Nanobody substitutions against a head decoration protein

The target is a head decoration protein from Enterobacterales. The site combines a strand near its N terminus with neighboring loops and parts of several helices, offering backbone to pair with, hydrophobic patches and scattered charges.

Target sequence: MKTSERYPVTQGDVIVNYASSLFDRTEVTAPSLPADVFCGDILDSKTFALFDSSAADAGKPIINLSNMSADGKPKTLVIVDRHVVITDFALRAKDAASKKAALEALTASGDIRLAINADYFKA

Starting nanobody (VHH) sequence: QLQLVESGGGLVQAGGSLRLSCTASGSTDSMGWFRQGPGKEREFVAYIDLEDGSTYYADSVKGRFTISRDNAKNTLYLQMNSLKSEDTAVYYCAALEYDGHMPFIVWGKGTRVTVSS

Modelled complex:
Amino acid sequence: MKTSERYPVTQGDVIVNYASSLFDRTEVTAPSLPADVFCGDILDSKTFALFDSSAADAGKPIINLSNMSADGKPKTLVIVDRHVVITDFALRAKDAASKKAALEALTASGDIRLAINADYFKA
Amino acid sequence: QLQLVESGGGLVQAGGSLRLSCTASGSTDSMGWFRQGPGKEREFVAYIDLEDGSTYYADSVKGRFTISRDNAKNTLYLQMNSLKSEDTAVYYCAALEYDGHMPFIVWGKGTRVTVSS
Repeated sequence: MKTSERYPVTQGDVIVNYASSLFDRTEVTAPSLPADVFCGDILDSKTFALFDSSAADAGKPIINLSNMSADGKPKTLVIVDRHVVITDFALRAKDAASKKAALEALTASGDIRLAINADYFKA
Repeated sequence: QLQLVESGGGLVQAGGSLRLSCTASGSTDSMGWFRQGPGKEREFVAYIDLEDGSTYYADSVKGRFTISRDNAKNTLYLQMNSLKSEDTAVYYCAALEYDGHMPFIVWGKGTRVTVSS
């Protein structure tokens, strides 16, 4: 009997299309991670916690593509950069409101584009 | 582990309509539909954020497909109208499941949709 199968989220579940591989991804170094991070996590650029749009002193949202354990040591993360089309299904922020705020900020310049439209079709 | 069972696929003439269903064995934060056409990679179709009810669609299906959820039946629907031959694919239900902190995508077995001219 066939059953459902599950797979870890990968970069291919986030990045749909890119014009050039030279600019679609980059690296940032976190001095430490407050928790384990996984591919698809939208992180705060200052704290590397899940992005929280309600935080008083929030950094910018960044889309993490690395699976990385928090162990108190500096970590280099691969993140989405620019000139890419992404899908947001597998992305995670602190909550739904934070995810929406992050995606609005990330796509504002047009360097990162969503493969899908906003949700005003079905509120 | 979360289980997803799709149904409702079949053969339909271009311009016709079809409604897909996906029953989940438990609650999730997000559910969606993906599809894989002949010789193509699996692609996003639509998803719904079950936390706030927001819906999202690929440009290729916008205005023709409608995603919805029946919370009482734990069932996700995809209403497909104005079907085109390019919509021919195996349609997969997908959901996010967390094992501890780690995110997984759970895939159903798929239901076949064939749109004939």

Every structure and outcome here comes from computation, and none has been checked by experiment. Numbering runs sequentially along each chain, with no antibody scheme. Residues belong to the nanobody unless marked as the target's, and each candidate is built on the baseline, the best design so far.

1. Take T55Y/Y98I. T55 only grazes target D119, while Y98 rests against target R92. Does the pair undermine the baseline's predicted binding? Yes, it does, and the starting design stays. Y55 finds no lasting partner, and I98 still meets target R92. An aromatic face may suit arginine better than a branched aliphatic chain does, though this candidate alone cannot separate the substitutions.

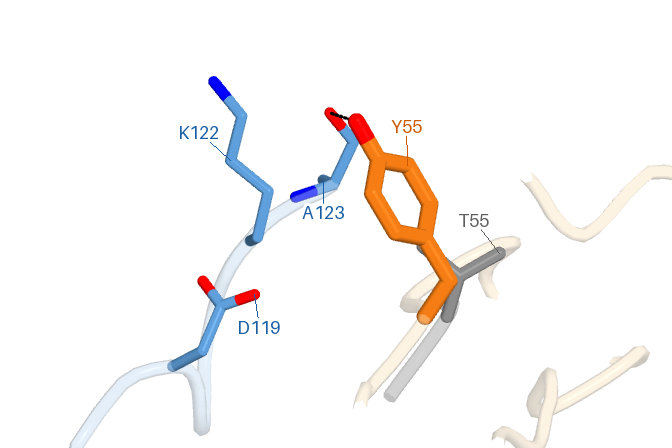
T55Y beside target D119, K122 and A123, with the old side chain gray, the new one orange and target residues blue. Dashes in these pictures mark polar contacts in a single prediction; the text follows the consensus of the predictions, so the two can differ.

2. In G32V/G53W, G32 lies just within reach of target F89, and G53 has no regular contact. How does this candidate stack up on predicted binding? Behind the baseline. V32 now presses against target F89, but A94 loses its contact with that ring. Valine may crowd a space that glycine leaves open, and replacing either glycine could also strain the backbone.

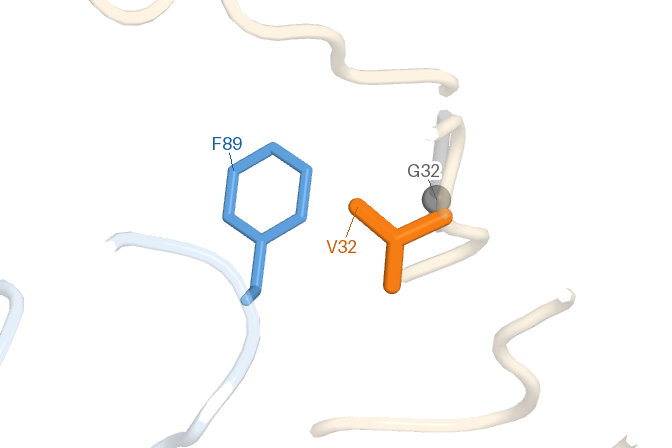
G32V beside target F89.

3. E51W/V106H replaces a glutamate lying against target A96 and a valine lying against target R6. Is predicted binding stronger or weaker? Much weaker. The nanobody cannot be placed reliably, so there are no new contacts to read. Histidine may fit poorly beside the target's strand, but the bulky tryptophan could also contribute.

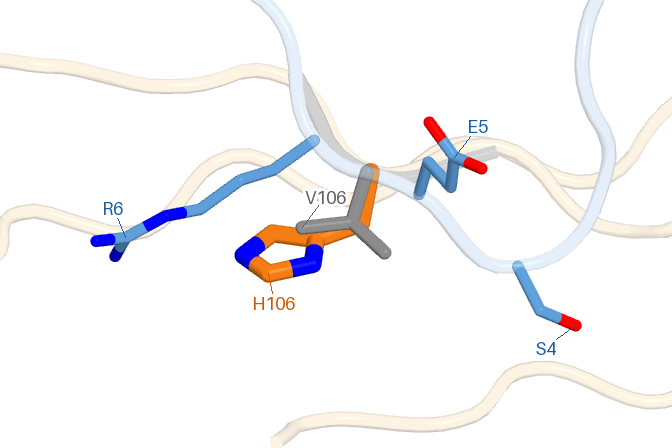
V106H with target S4, E5 and R6.

4. Consider Y47L/F104S. Y47 hydrogen-bonds to target D88 and touches target F89, while F104 lies across target R6, Y7 and P8. Does the change undercut the modelled interface? Yes, severely, and no trustworthy arrangement of the complex emerges. Both substitutions remove aromatic rings, so lost packing surface is a plausible cause, with each one's share unknown.

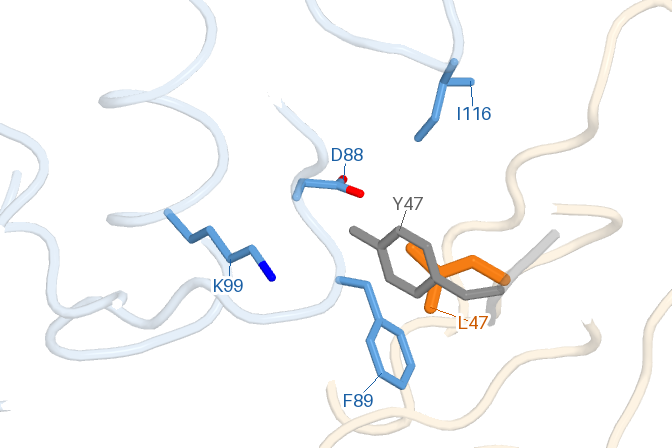
Y47L among target D88, F89, K99 and I116.

5. I105T changes a residue that pairs its backbone with target Y7 and tucks its side chain against target V9, D13 and F89. Where does predicted binding stand against the baseline? Behind it, with the nanobody's placement uncertain. This time one substitution is responsible. Threonine keeps isoleucine's branching but is smaller and polar, which suggests that this largely hydrophobic spot needs a well-fitted nonpolar group.

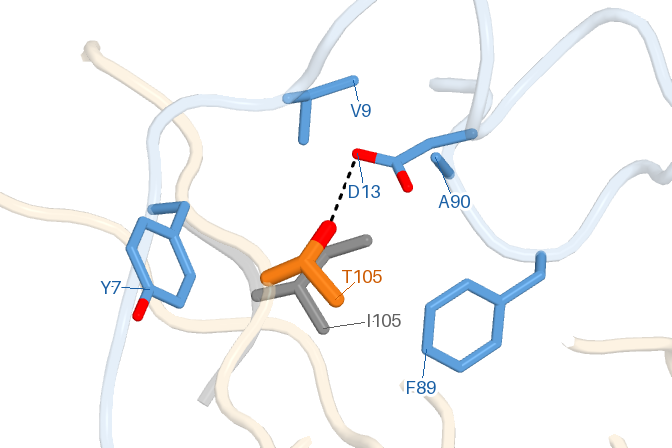
I105T among target Y7, V9, D13, F89 and A90.

6. T55Q/H101I alters T55, at the fringe of target D119, and H101, whose backbone hydrogen-bonds to target R92. Should we expect stronger or weaker binding? Weaker, by the prediction. Q55 has no settled contact, I101 merely brushes target F38, and the bond to target R92 disappears. I105 also leaves target F89. A beta-branched residue at 101 may reshape the long CDR3 loop, although its effect is not isolated.

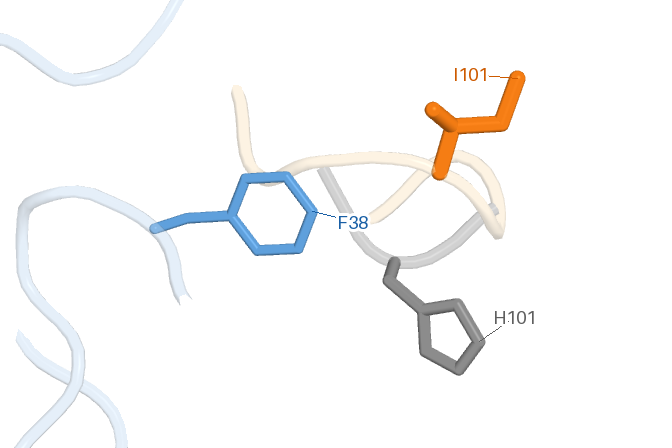
H101I beside target F38.

7. G32L/I105Y enlarges both the glycine near target F89 and the isoleucine set among target V9, D13 and F89. Does this erode the baseline's predicted binding? Yes, by a wide margin. No dependable model of the complex results. Both substitutions add bulk around the same target phenylalanine, so overcrowding is a reasonable inference.

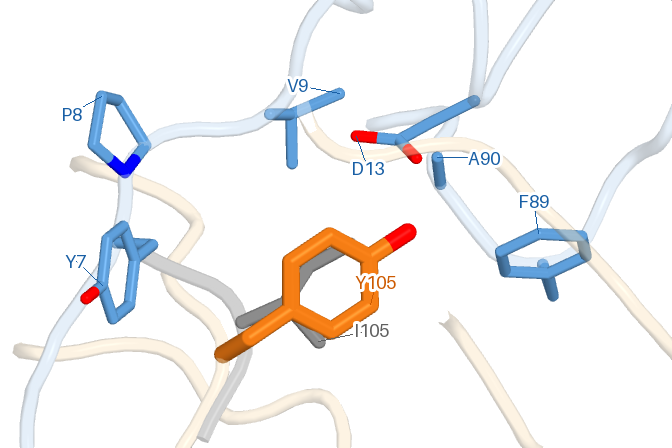
I105Y with target Y7, P8, V9, D13, F89 and A90.

8. With M102L/I105W, the methionine touching target P8 and F38 changes along with that same isoleucine beside target V9, D13 and F89. How does computed binding compare with the baseline? Far behind it, and the docking is unresolved. Leucine's part is unknown, but threonine, tyrosine and tryptophan at 105 have now all appeared in poorer candidates, consistent with a space that is selective about size and shape.

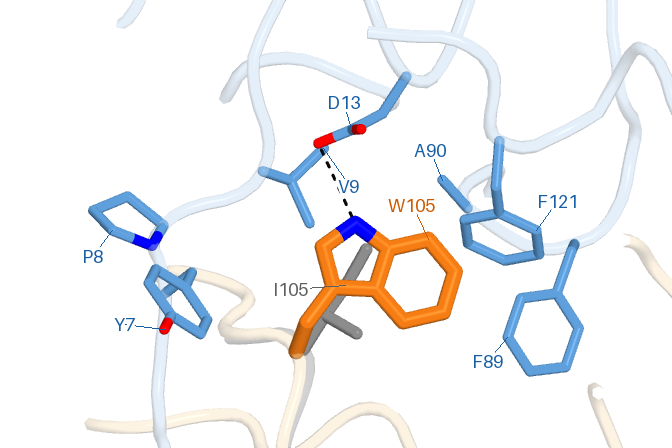
I105W with target residues including Y7, V9, D13, F89 and F121.

9. S30I/G32F replaces two small residues that only skim target F89. Which word fits its predicted binding, stronger or weaker? Weaker. I30 and F32 both reach that ring, while A94 and L96 lose touch with it. As with valine at 32, the added bulk seems to displace existing packing, so a new contact need not be a net gain.

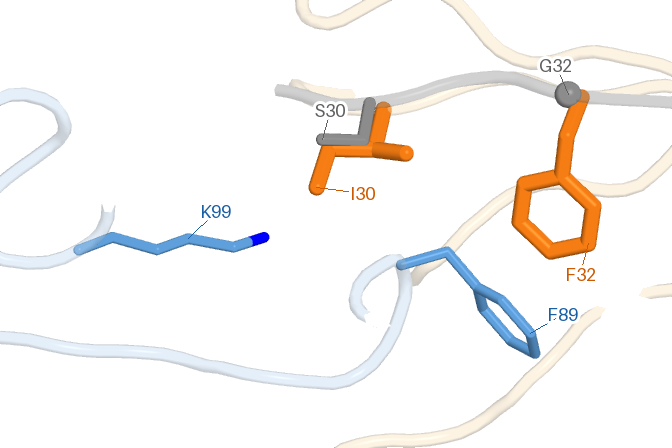
S30I/G32F near target F89 and K99.

10. Now T55Y comes alone, replacing the threonine that grazes target D119. Does it undermine the predicted interface? No, it keeps pace, and the baseline is unchanged. The tyrosine makes no persistent contact with the target. Since it is about neutral by itself, the loss in the first candidate probably comes from Y98I.

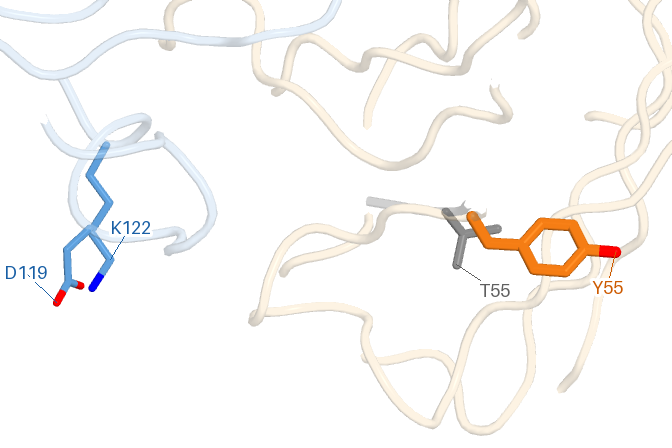
T55Y near target D119 and K122.

11. Next is Y56T/P103D. Y56 leans on target I116, while P103 touches target V9 and F38 and pairs its backbone with the former. How does predicted binding measure up? It trails the baseline. T56 just reaches target D88, and D103 forms a salt bridge with target R92. Other contacts appear at target T3 and I116, but H101 loses its bond to target R92 and M102 leaves target P8. The salt bridge apparently cannot repay the loss of proline's rigidity, tyrosine's packing, or both.

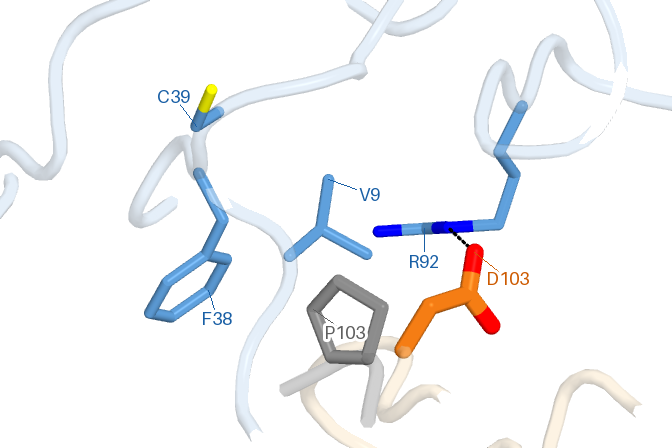
P103D among target V9, F38, C39 and R92.

12. L96D changes a leucine that sits against target F89 and A90. Is the modelled binding stronger or weaker? Weaker. Aspartate hardly reaches target F89, H101 loses its bond to target R92, and P103 trades its backbone bond and packing with target V9 for contact with that arginine. New contacts at target T3 and I116 do not compensate. A charge on this hydrophobic patch probably unsettles the surrounding loop.

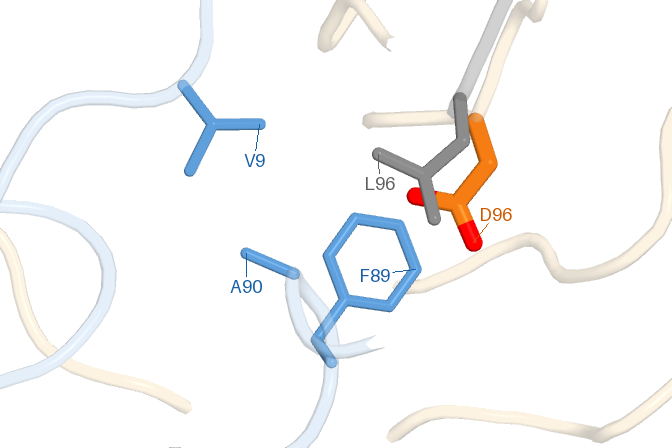
L96D beside target V9, F89 and A90.

13. Y47K replaces the tyrosine that hydrogen-bonds to target D88 and lies against target F89. Does it compromise predicted binding? No, it holds about level, and the baseline keeps its tyrosine. Lysine forms a salt bridge with target D88 and still touches target F89, so its charged tip and long hydrocarbon stem seem to cover both jobs. Backbone hydrogen bonds appear from L2 to target S4 and from Y57 to target N117, while I105 slips off target F89.

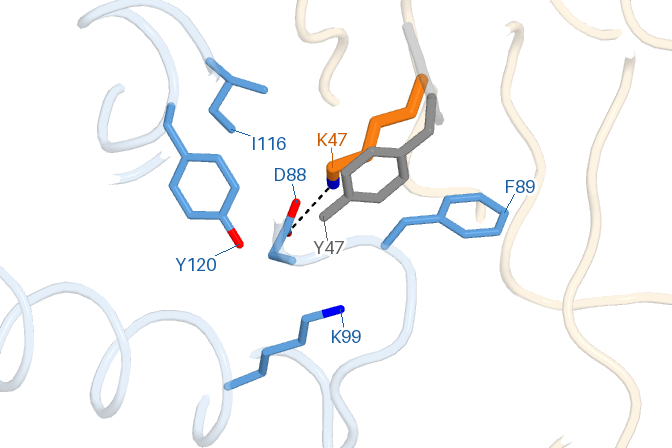
Y47K among target D88, F89, K99, I116 and Y120.

14. Y47F/Y56P changes that same partner of target D88 and F89, plus the tyrosine against target I116. Where does this candidate land on predicted binding? Behind the baseline, with no reliable placement on the target. Phenylalanine lacks the polar tip that tyrosine and lysine offer target D88, and proline may distort the backbone beside Y57, which pairs with target N117. Either could account for the result.

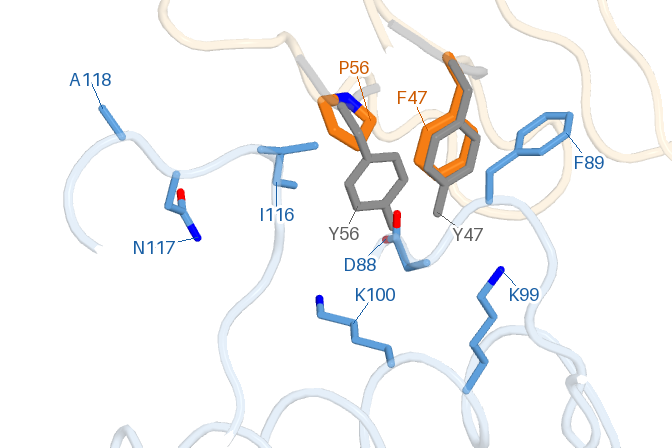
Y47F/Y56P with target residues including D88, F89, I116 and N117.

15. In D99E/H101G, D99 lies against target R6 in a salt bridge, and H101 bonds through its backbone to target R92. Stronger or weaker in the prediction? Stronger, and this candidate becomes the baseline. E99 keeps the salt bridge and G101 keeps the backbone bond, while M102 loses contact with target P8. The contacts do not explain the gain. Glutamate's reach or glycine's flexibility might let the loop sit with less strain.

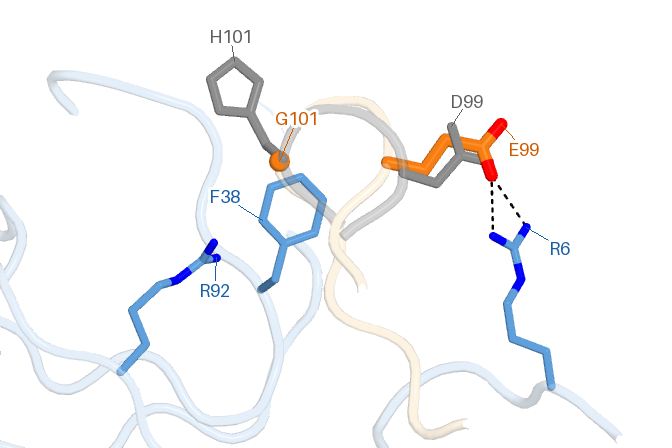
D99E/H101G with target R6, F38 and R92.

16. F104A/V106K alters the phenylalanine spanning target R6, Y7 and P8 and the valine beside target R6. Does it undermine the new baseline's predicted binding? Yes, badly, leaving no credible bound arrangement. Alanine strips away a broad surface, and lysine brings positive charge near an arginine. Changes at 104 and 106 also accompany large losses in earlier candidates, though always alongside another substitution.

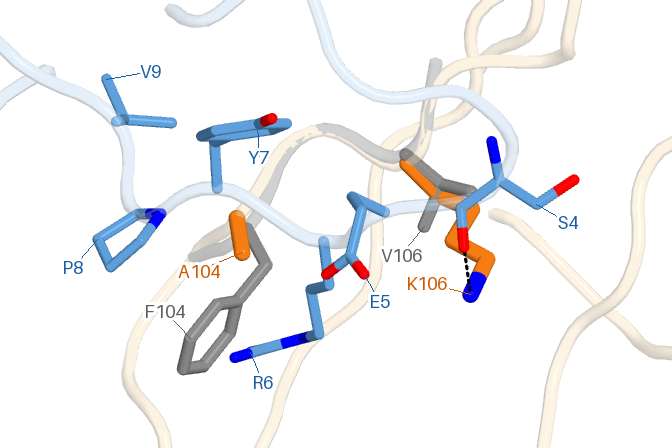
F104A/V106K along target residues S4 through V9.

17. S30Y/D52P replaces the serine at the edge of target F89 and an aspartate salt-bridged to target K100. How does its computed binding stack up? Behind the baseline. Y30 settles against target F89, but P52 has no stable partner, S54 loses its bond to target K100, and E51 lets go of target A96. D59 also comes near the like-charged target D119. Proline may be rearranging the CDR2 loop, although the tyrosine cannot be cleared.

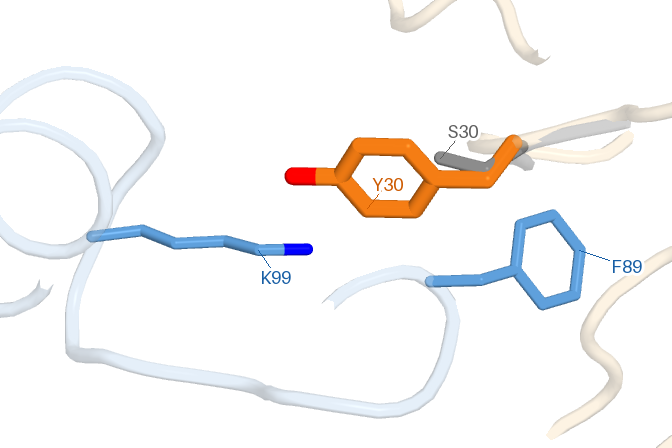
S30Y near target F89 and K99.

18. S30R changes only that serine, with its faint contact to target F89. Would you call the predicted binding stronger or weaker? Stronger, and the substitution joins the baseline. R30 lies against target F89 and hydrogen-bonds to the backbone of target F89 and L91, while E51 gains contact with target D95. Arginine combines a long stem for packing with a tip that donates hydrogen bonds, which apparently outweighs the nearby positive charge of target K99.

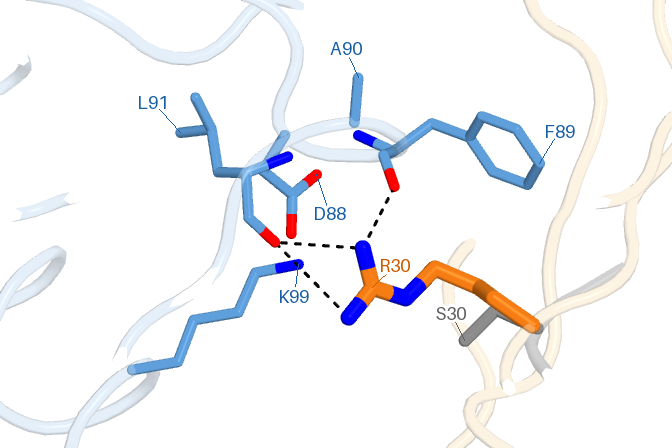
S30R among target D88, F89, A90, L91 and K99.

19. Consider D49E/E51Y. D49 brushes target A96, while E51 touches target D95 and A96 and bonds to the latter's backbone. Does the pair undermine the baseline's predicted binding? No, it builds on it, and both substitutions are kept. Neither new side chain holds a steady target contact. Y56 now meets target K100 and I116, and Y57 regains its backbone pairing with target N117. Meanwhile Y47 loses a bond to target K99, and D52 leaves target A96 and its salt bridge with target K100. The benefit looks indirect, perhaps a resettling of CDR2, and cannot be assigned to either substitution.

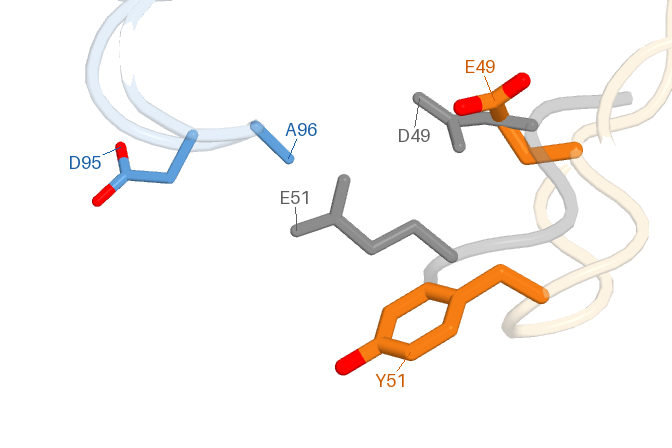
D49E/E51Y near target D95 and A96.

The best design overall carries S30R/D49E/E51Y/D99E/H101G. Its interface is modelled with confidence, and it is predicted to bind far better than the start.

Final sequence: QLQLVESGGGLVQAGGSLRLSCTASGSTDRMGWFRQGPGKEREFVAYIELYDGSTYYADSVKGRFTISRDNAKNTLYLQMNSLKSEDTAVYYCAALEYEGGMPFIVWGKGTRVTVSS

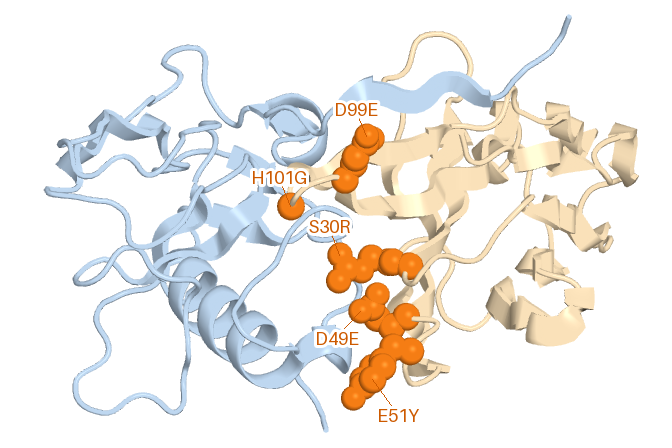
The final complex, with the target pale blue, the nanobody pale orange and side chains that differ from the start as orange spheres.

So what does this target want from a binder? The predictions favor a CDR3 that runs along the target's N-terminal strand, with the backbones of P103, I105 and W107 paired to target V9, Y7 and E5. Isoleucine suits 105, and the paired substitutions suggest keeping proline at 103, an aromatic ring at 104 and valine at 106. Acidic residues at 97 and 99 meet target R6, while tyrosine at 98 and the backbone of glycine at 101 engage target R92.

Around target F89, the predictions favor hydrophobic leucine at 96, room left by glycine at 32, and arginine at 30 to reach the target's backbone. Position 47 does well with tyrosine or lysine, each able to touch that ring while bonding to target D88. Nearby, the best model sets an aromatic Y56 against target K100, I116 and Y120, with E49 and Y51 seeming to help indirectly as a pair. The predictions argue against an acid at 96 and a small polar residue at 105 and, less directly, against bulk at 32, large rings at 105 and proline at 52 or 56.